# Nanobody substitutions against a Xanthocytophaga copper chaperone

The target is a copper chaperone from Xanthocytophaga, possibly a single domain of it.

Target sequence: MEIFKFKTDIYSIESRAGITPLLNEDAKIAHWHINSDDQTLTVSGNELDPEHVKKLVAQAGFQAKLIEVFGASGSSL

Starting nanobody, numbered sequentially: QVQLQESGGGLVQAGGSLRLSCAASGSISSFELIGWYRQAPGKQRELVAVIEGEETAYADSVKGRFTISRDNAKNTVYLQMDSLRPEDTAVYYCNAGNWDSNFPEYWGQGTQVTVSS

Backbone model:
Amino acid sequence: MEIFKFKTDIYSIESRAGITPLLNEDAKIAHWHINSDDQTLTVSGNELDPEHVKKLVAQAGFQAKLIEVFGASGSSL
Amino acid sequence: QVQLQESGGGLVQAGGSLRLSCAASGSISSFELIGWYRQAPGKQRELVAVIEGEETAYADSVKGRFTISRDNAKNTVYLQMDSLRPEDTAVYYCNAGNWDSNFPEYWGQGTQVTVSS
Repeated sequence: MEIFKFKTDIYSIESRAGITPLLNEDAKIAHWHINSDDQTLTVSGNELDPEHVKKLVAQAGFQAKLIEVFGASGSSL
Repeated sequence: QVQLQESGGGLVQAGGSLRLSCAASGSISSFELIGWYRQAPGKQRELVAVIEGEETAYADSVKGRFTISRDNAKNTVYLQMDSLRPEDTAVYYCNAGNWDSNFPEYWGQGTQVTVSS
């Protein structure tokens, strides 16, 4: 299971409130964490595609750029 | 376990006012993020207003008309809705959550607000 870390423009109370229900409802996301101090979103899940996460963040009106991948050598097919 | 129960919805004429309440069965001070969301038929659920501590934020469509507040002694969050418009018609949901999936998120069951023209 990969862990993806994104740099985001999620930093305000409004932006955090806009995205968190979408993260909780997503079937592919098992875990997530928002760090407002450094404006990052960390997500993991089964067969999670980082483009899926970018799309979800875009639905909330924000942007995400993948900056780190942990726990595996890359995306699974 | 925390349960959230909304109240105060109903039918109101355009230009009217309603006050929604979200009562929690536990302390709301343990949640970092408490907000109101709404969903109209055939539309995606959208953020209306949110409160964290004393900081508040509003969707652009409700700024100047809606006010979120909380009373920690009563474990209740309010949404004062003034100058209501037909486009405010929706089911309104209270949400209590945090910045991390390891902490629980709670939703109320929703309360219907209908604004007639």

All structures and binding effects described here are computed predictions, with nothing measured.

## A57G

The binder's A57, in CDR2, rests against the target's E14. With glycine there, the modelled interaction gets stronger, and this mutant becomes the incumbent. G57 only grazes target I13 and E14, so losing the methyl may let CDR2 settle more comfortably against their helix.

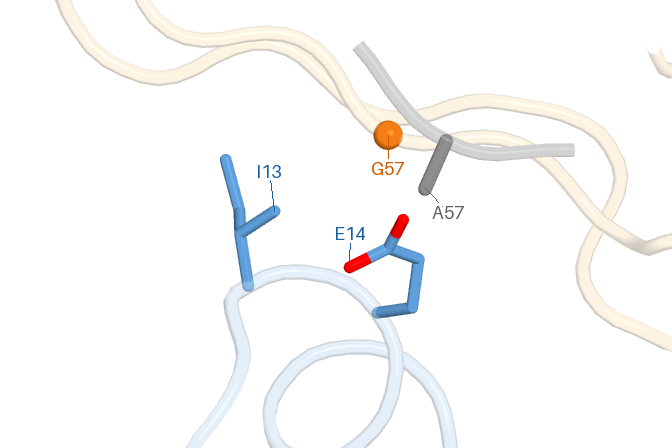
A57G beside target I13 and E14, with the old side chain gray, the new one orange and target residues blue, as in all close-ups. The close-ups each come from a single predicted structure, whose polar contacts are dashed; a bond that most other predictions lack is treated as absent in the text.

## G57T, W99I and S101R

G57 skims the target helix, while in CDR3, W99 and S101 hydrogen-bond backbone to backbone with target I34 and W32. Replacing all three is predicted to be very harmful. The mutant cannot be placed reliably on the target, and no substitution can be singled out.

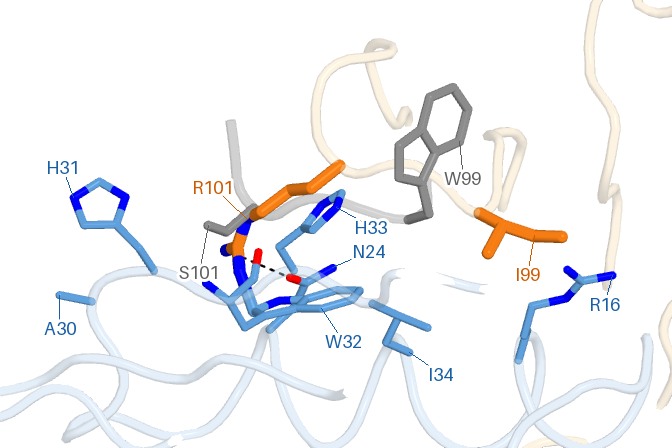
W99I and S101R near target H31, W32, H33 and I34.

## L33F, E55D and N102Y

Binder L33 contacts target I13 and A17, E55 leans on I13, and N102 brushes H31. Together, these substitutions strengthen the modelled interaction, and all are carried forward. F33 lies against target T20, while D55 and Y102 make only glancing contacts. The binder's W99 gains a backbone hydrogen bond to H33, and its S101 loses contact with H31. The credit belongs to the set.

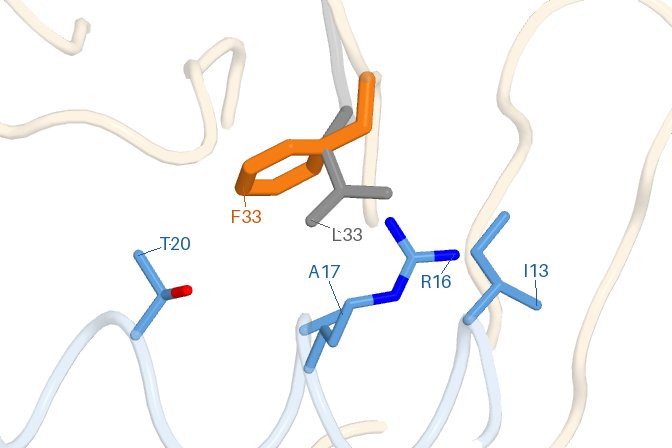
L33F among target I13, R16, A17 and T20.

## G57A

Binder G57, just touching target I13 and E14, reverts to alanine. The modelled interaction gets much weaker, and no reliable pose emerges. The starting design accommodated alanine, so the preference for glycine may be sharper with the intervening substitutions.

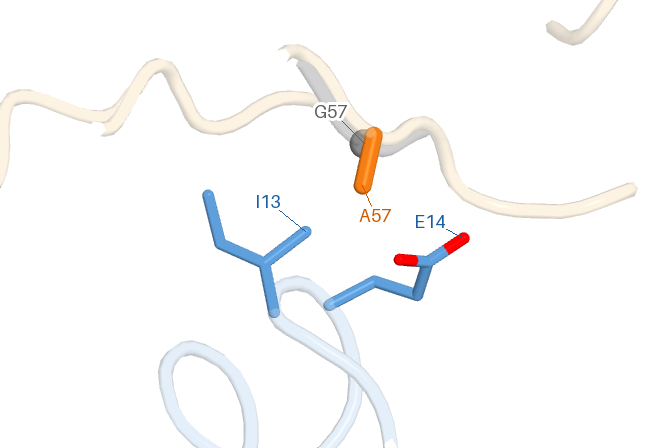
G57A overlaid on the earlier pose, beside target I13 and E14.

## E105L

In CDR3, E105 lies against target N24 and hydrogen-bonds to it. Leucine is predicted to be very helpful, giving a new incumbent. L105 keeps the contact without the hydrogen bond. Partly burying a carboxylate may have cost more than that bond repaid, whereas leucine covers the surface without a charge.

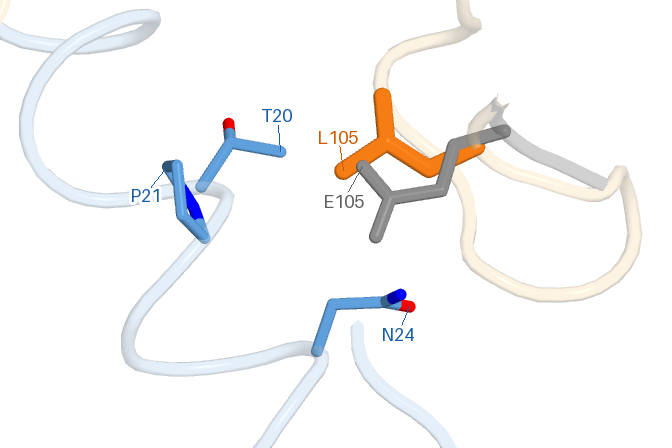
E105L beside target T20, P21 and N24.

## F33W, D100G and Y102F

In the incumbent, F33 grazes target T20, D100 hydrogen-bonds to H31 and H33, and Y102 brushes H31. This mutant's modelled interaction is far weaker. W33 sits more fully on T20 and binder W107 gains a hydrogen bond to E25, but G100 makes no hydrogen bonds, F102 has no stable contact, and W99 leaves target I34. Losing the aspartate is a plausible cause, though it is not isolated.

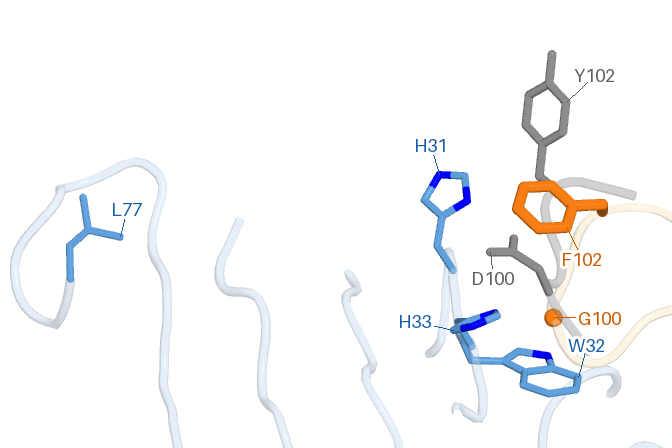
D100G and Y102F near target H31, W32 and H33.

## I51L

Binder I51 has only a marginal contact with target I13. Even so, leucine is predicted to be very harmful. L51 makes no lasting contact, binder V50 loses E14, and W99 loses I13. I51 may help shape CDR2 and position its neighbors.

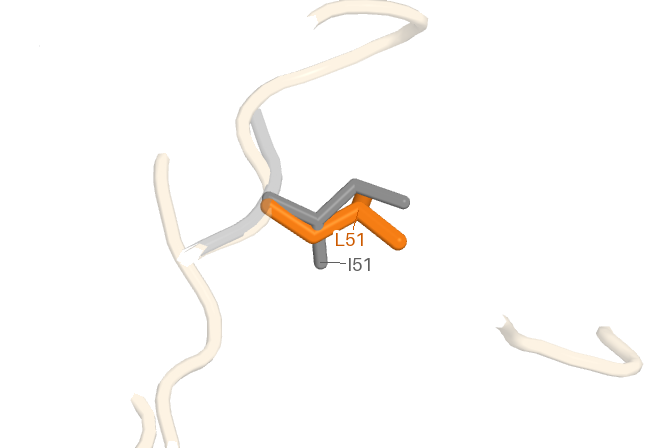
I51L, with no target residue close enough to draw.

## G57Y

Tyrosine replaces the binder glycine that skims target I13 and E14. The modelled interaction weakens sharply. Y57 does press against both residues, but binder Y37 loses its packing with A17, V50 loses E14, and W99 loses its hydrogen bond to H33. As with alanine, a side chain here seems to disturb the wider fit.

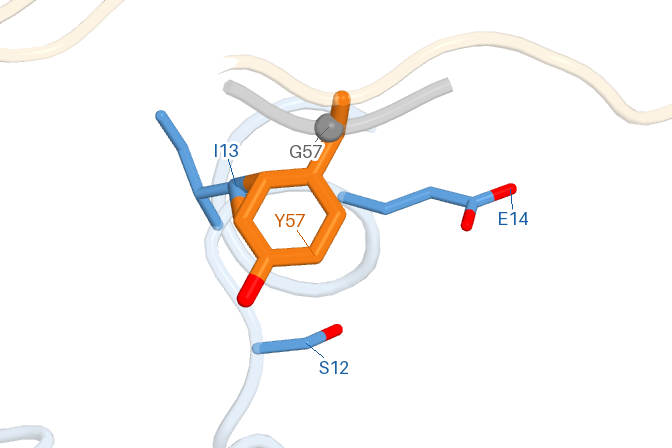
G57Y beside target S12, I13 and E14.

## E52Q

Binder E52 lies against target I13 and forms a salt bridge with R16. Its neutral counterpart is predicted to do considerable harm. Q52 keeps the I13 contact but loses the bridge. Elsewhere, binder F33 reaches A17 and W107 bonds to E25, while D100 loses its bond to H31 and L105 leaves N24. Since the shape hardly changes, the charge is probably what matters.

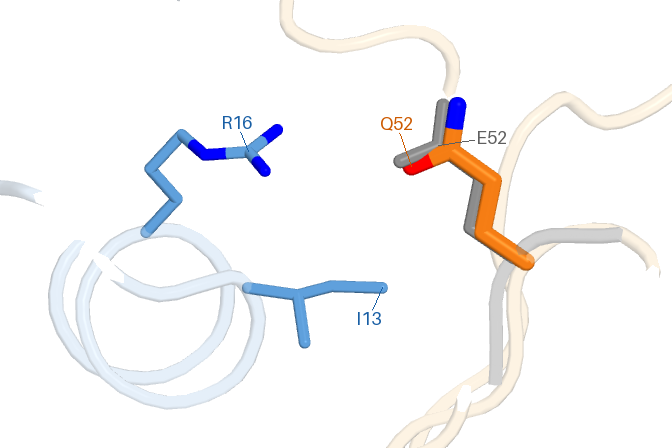
E52Q beside target I13 and R16.

## I51Y, G57E and Y102F

All three binder residues touch lightly: I51 at target I13, G57 at I13 and E14, and Y102 at H31. The mutant's modelled interaction is much weaker, with no dependable pose. Positions 51 and 57 are each sensitive alone, so either could account for this.

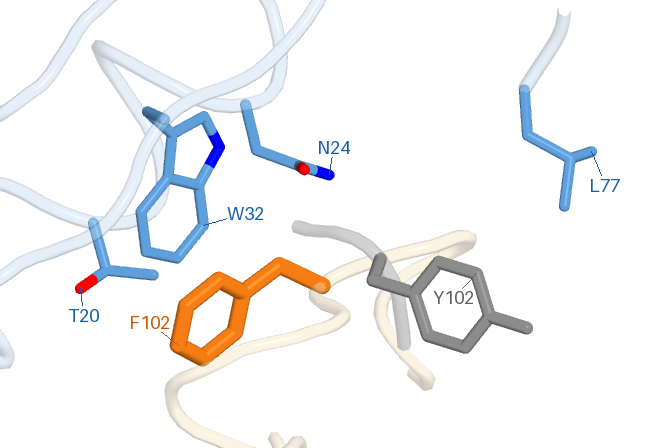
Y102F overlaid on the earlier pose, near target T20, N24, W32 and L77.

## E52F, D100V and S101I

Binder E52 pairs with target R16, D100 bonds to H31 and H33, and S101 bonds to the W32 backbone. Making all three hydrophobic is predicted to be severely harmful. No convincing complex forms, perhaps because several polar anchors disappear at once.

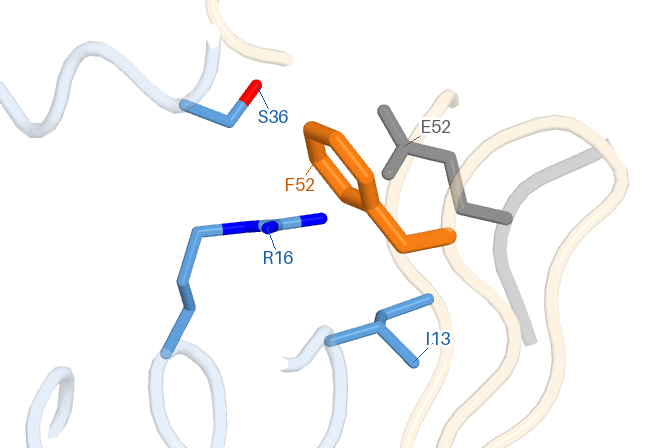
E52F overlaid on the earlier pose, near target I13, R16 and S36.

## D55Y

Binder D55 sits at the fringe, just reaching target I13. Tyrosine leaves the modelled interaction much weaker. The ring makes no closer contact, and binder W99 loses I13. These small changes do not explain so large a drop.

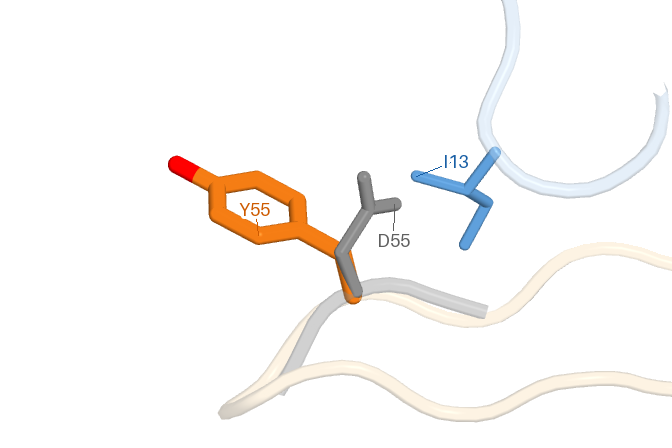
D55Y beside target I13.

## V50L

Binder V50 nestles against target I13, E14 and A17. Leucine, only one carbon larger, is predicted to be very harmful. The mutant has no trustworthy pose, which suggests little spare room against this helix.

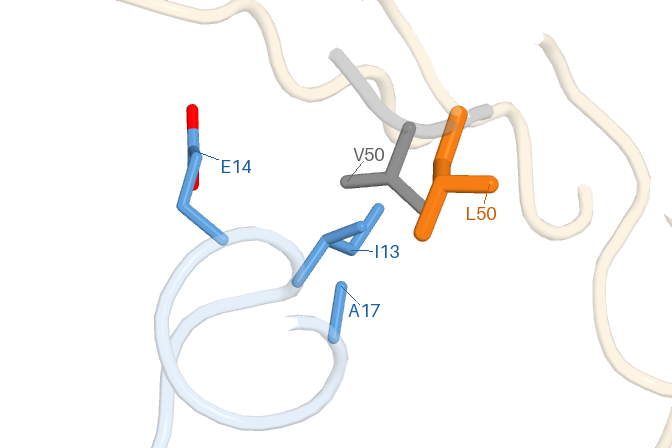
V50L facing target I13, E14 and A17.

## T56D

Binder T56 lightly brushes target I13. With aspartate, the modelled interaction gets far weaker. The contacts are essentially unchanged and offer no explanation, although another carboxylate next to binder D55 might unsettle the loop.

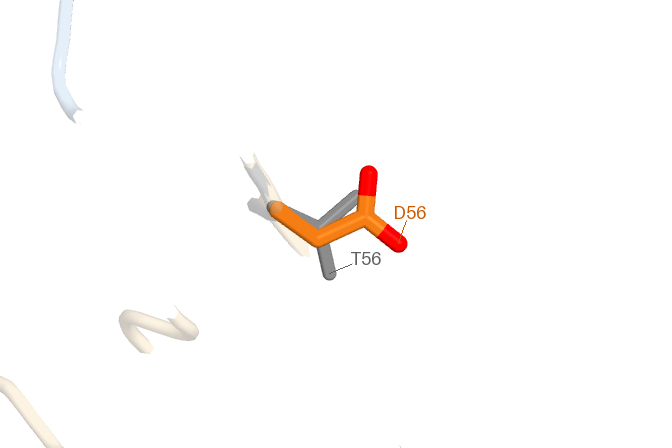
T56D, with no target residue close enough to draw.

## S101W

Binder S101 rests on target W32 and holds its backbone through both main-chain and side-chain hydrogen bonds. The predicted harm from tryptophan is large. W101 keeps the main-chain bond and adds contact with H31, and L105 reaches P21. However, the hydroxyl's bond is gone, D100 loses its bond to H31, and W99 leaves I34. A small hydrogen-bonding side chain seems to suit this strand better than bulk.

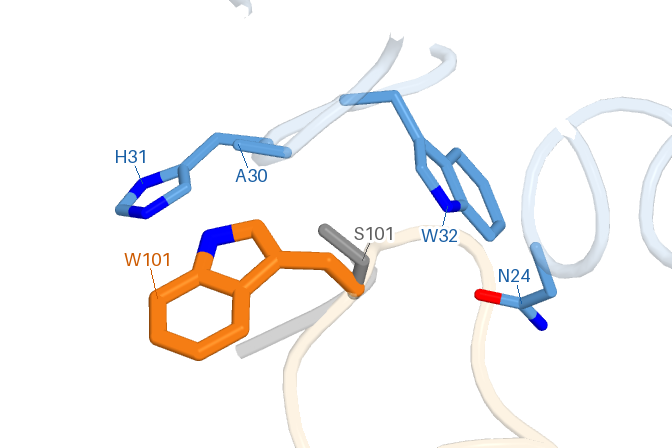
S101W beside target A30, H31 and W32.

## T56F, D100M and Y102F

Binder T56 and Y102 graze target I13 and H31, respectively, and D100 bonds to H31 and H33. Changing them together greatly weakens the modelled interaction. F56 remains peripheral, F102 settles against H31, and M100 touches H33 without the aspartate's hydrogen bonds. Binder V50 also loses E14, and W99 its bond to H33. Either position 56 or 100 could be responsible.

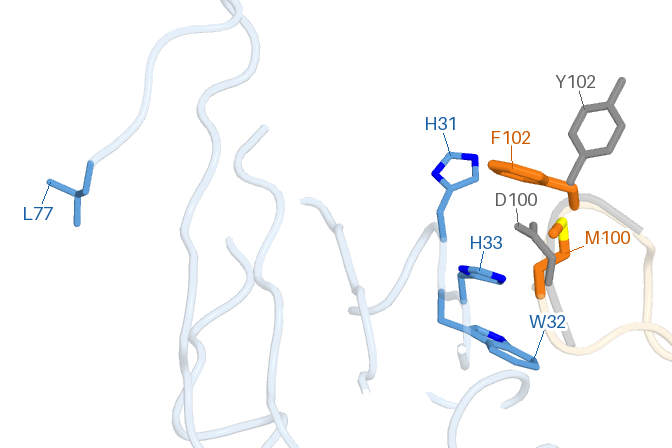
D100M and Y102F near target H31, W32 and H33.

## Y102I

Binder Y102 makes a glancing contact with target H31. Isoleucine is predicted to be harmless but no real gain, so the incumbent keeps tyrosine. I102 touches H31 just as lightly. The ring appears dispensable, which makes Y102F a less likely culprit in the earlier combinations.

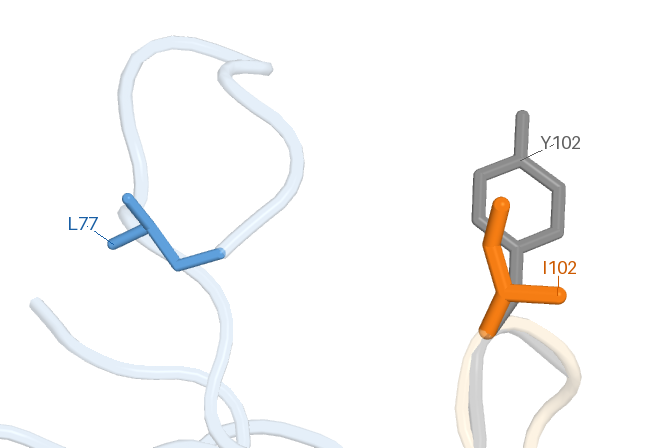
Y102I near target L77.

## F33Y

This substitution adds a hydroxyl to binder F33, which just reaches target T20. The modelled interaction gets weaker. Y33 hydrogen-bonds to T20 and contacts A17, while binder W99 gains contact with T20 but loses its backbone bond to H33. The new hydrogen bond may come at the expense of CDR3's fit.

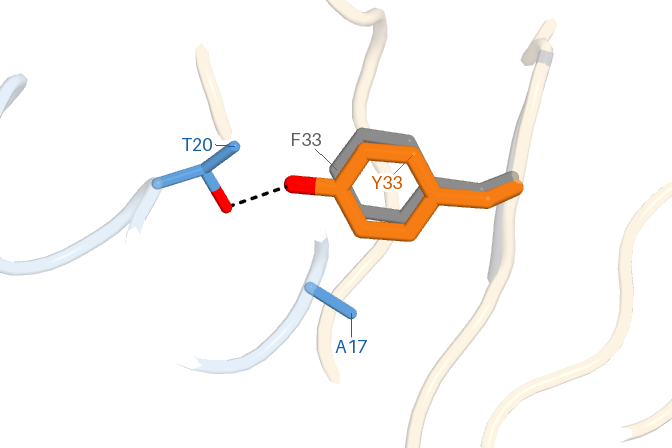
F33Y beside target A17 and T20.

## V50I, Y58Q and S101G

Binder V50 contacts target I13, E14 and A17, Y58 brushes E14, and S101 bonds to W32. The combination is predicted to be very harmful. I50 and Q58 keep their predecessors' contacts, but G101 retains only the main-chain bond, and both W99 and D100 lose hydrogen bonds to target H33. A loosened CDR3 is one plausible reading, though no substitution is isolated.

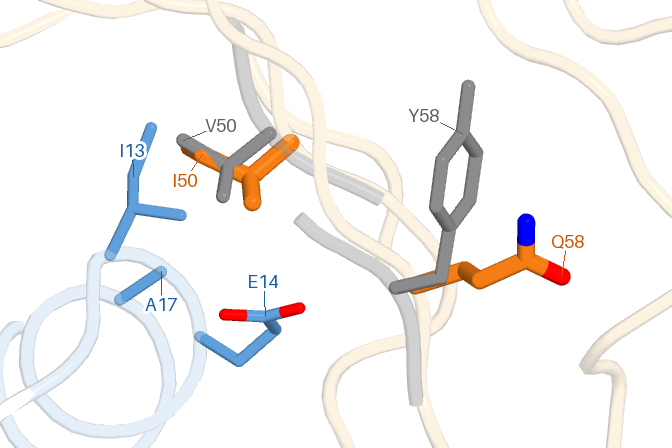
V50I and Y58Q near target I13, E14 and A17.

## The final design

The best design is the E105L mutant, which also carries L33F, E55D, A57G and N102Y. Its modelled interaction is much stronger than the starting nanobody's, and its interface is predicted with confidence.

Final sequence: QVQLQESGGGLVQAGGSLRLSCAASGSISSFEFIGWYRQAPGKQRELVAVIEGEDTGYADSVKGRFTISRDNAKNTVYLQMDSLRPEDTAVYYCNAGNWDSYFPLYWGQGTQVTVSS

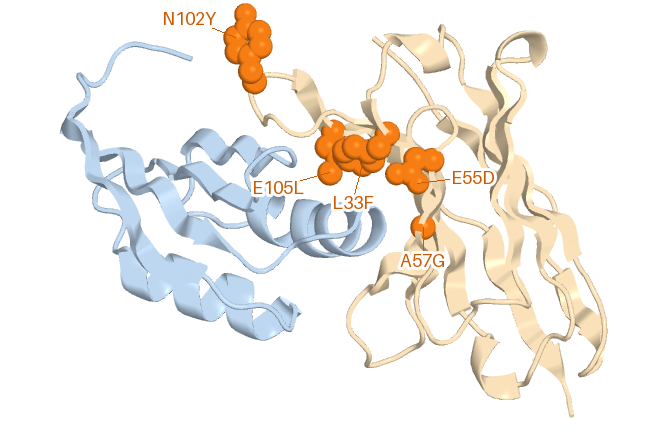
The final complex, with the target pale blue, the binder pale orange and side chains that differ from the start as orange spheres.

## What this target wants from a binder

The predictions favor a close fit to the target's helical face from I13 to E25. Binder Y37, L47, V50 and W107 supply the packing, with Y37 also bonding to the A17 backbone. Salt bridges join binder E52 to target R16 and binder R45 to target E25. Valine at 50 and the charge at 52 look important, while the framework contacts were never varied. Opposite target N24, leucine at 105 is strongly preferred to glutamate.

Along the target strand from H31 to I34, the predictions favor hydrogen bonding. Binder W99 bonds to the strand while its ring reaches the helix, D100 engages both histidines, and S101 holds the W32 backbone. Positions 99 and 100 changed only in combinations, so their side-chain requirements are less certain.

The models also favor glycine at binder position 57, phenylalanine over tyrosine at 33, and leaving I51, D55 and T56 alone despite their slight contacts. Position 102 accepts tyrosine or isoleucine. Avoid extra bulk in CDR2 or at 101, and distrust a new local contact that costs the binder its hydrogen bonds to the strand.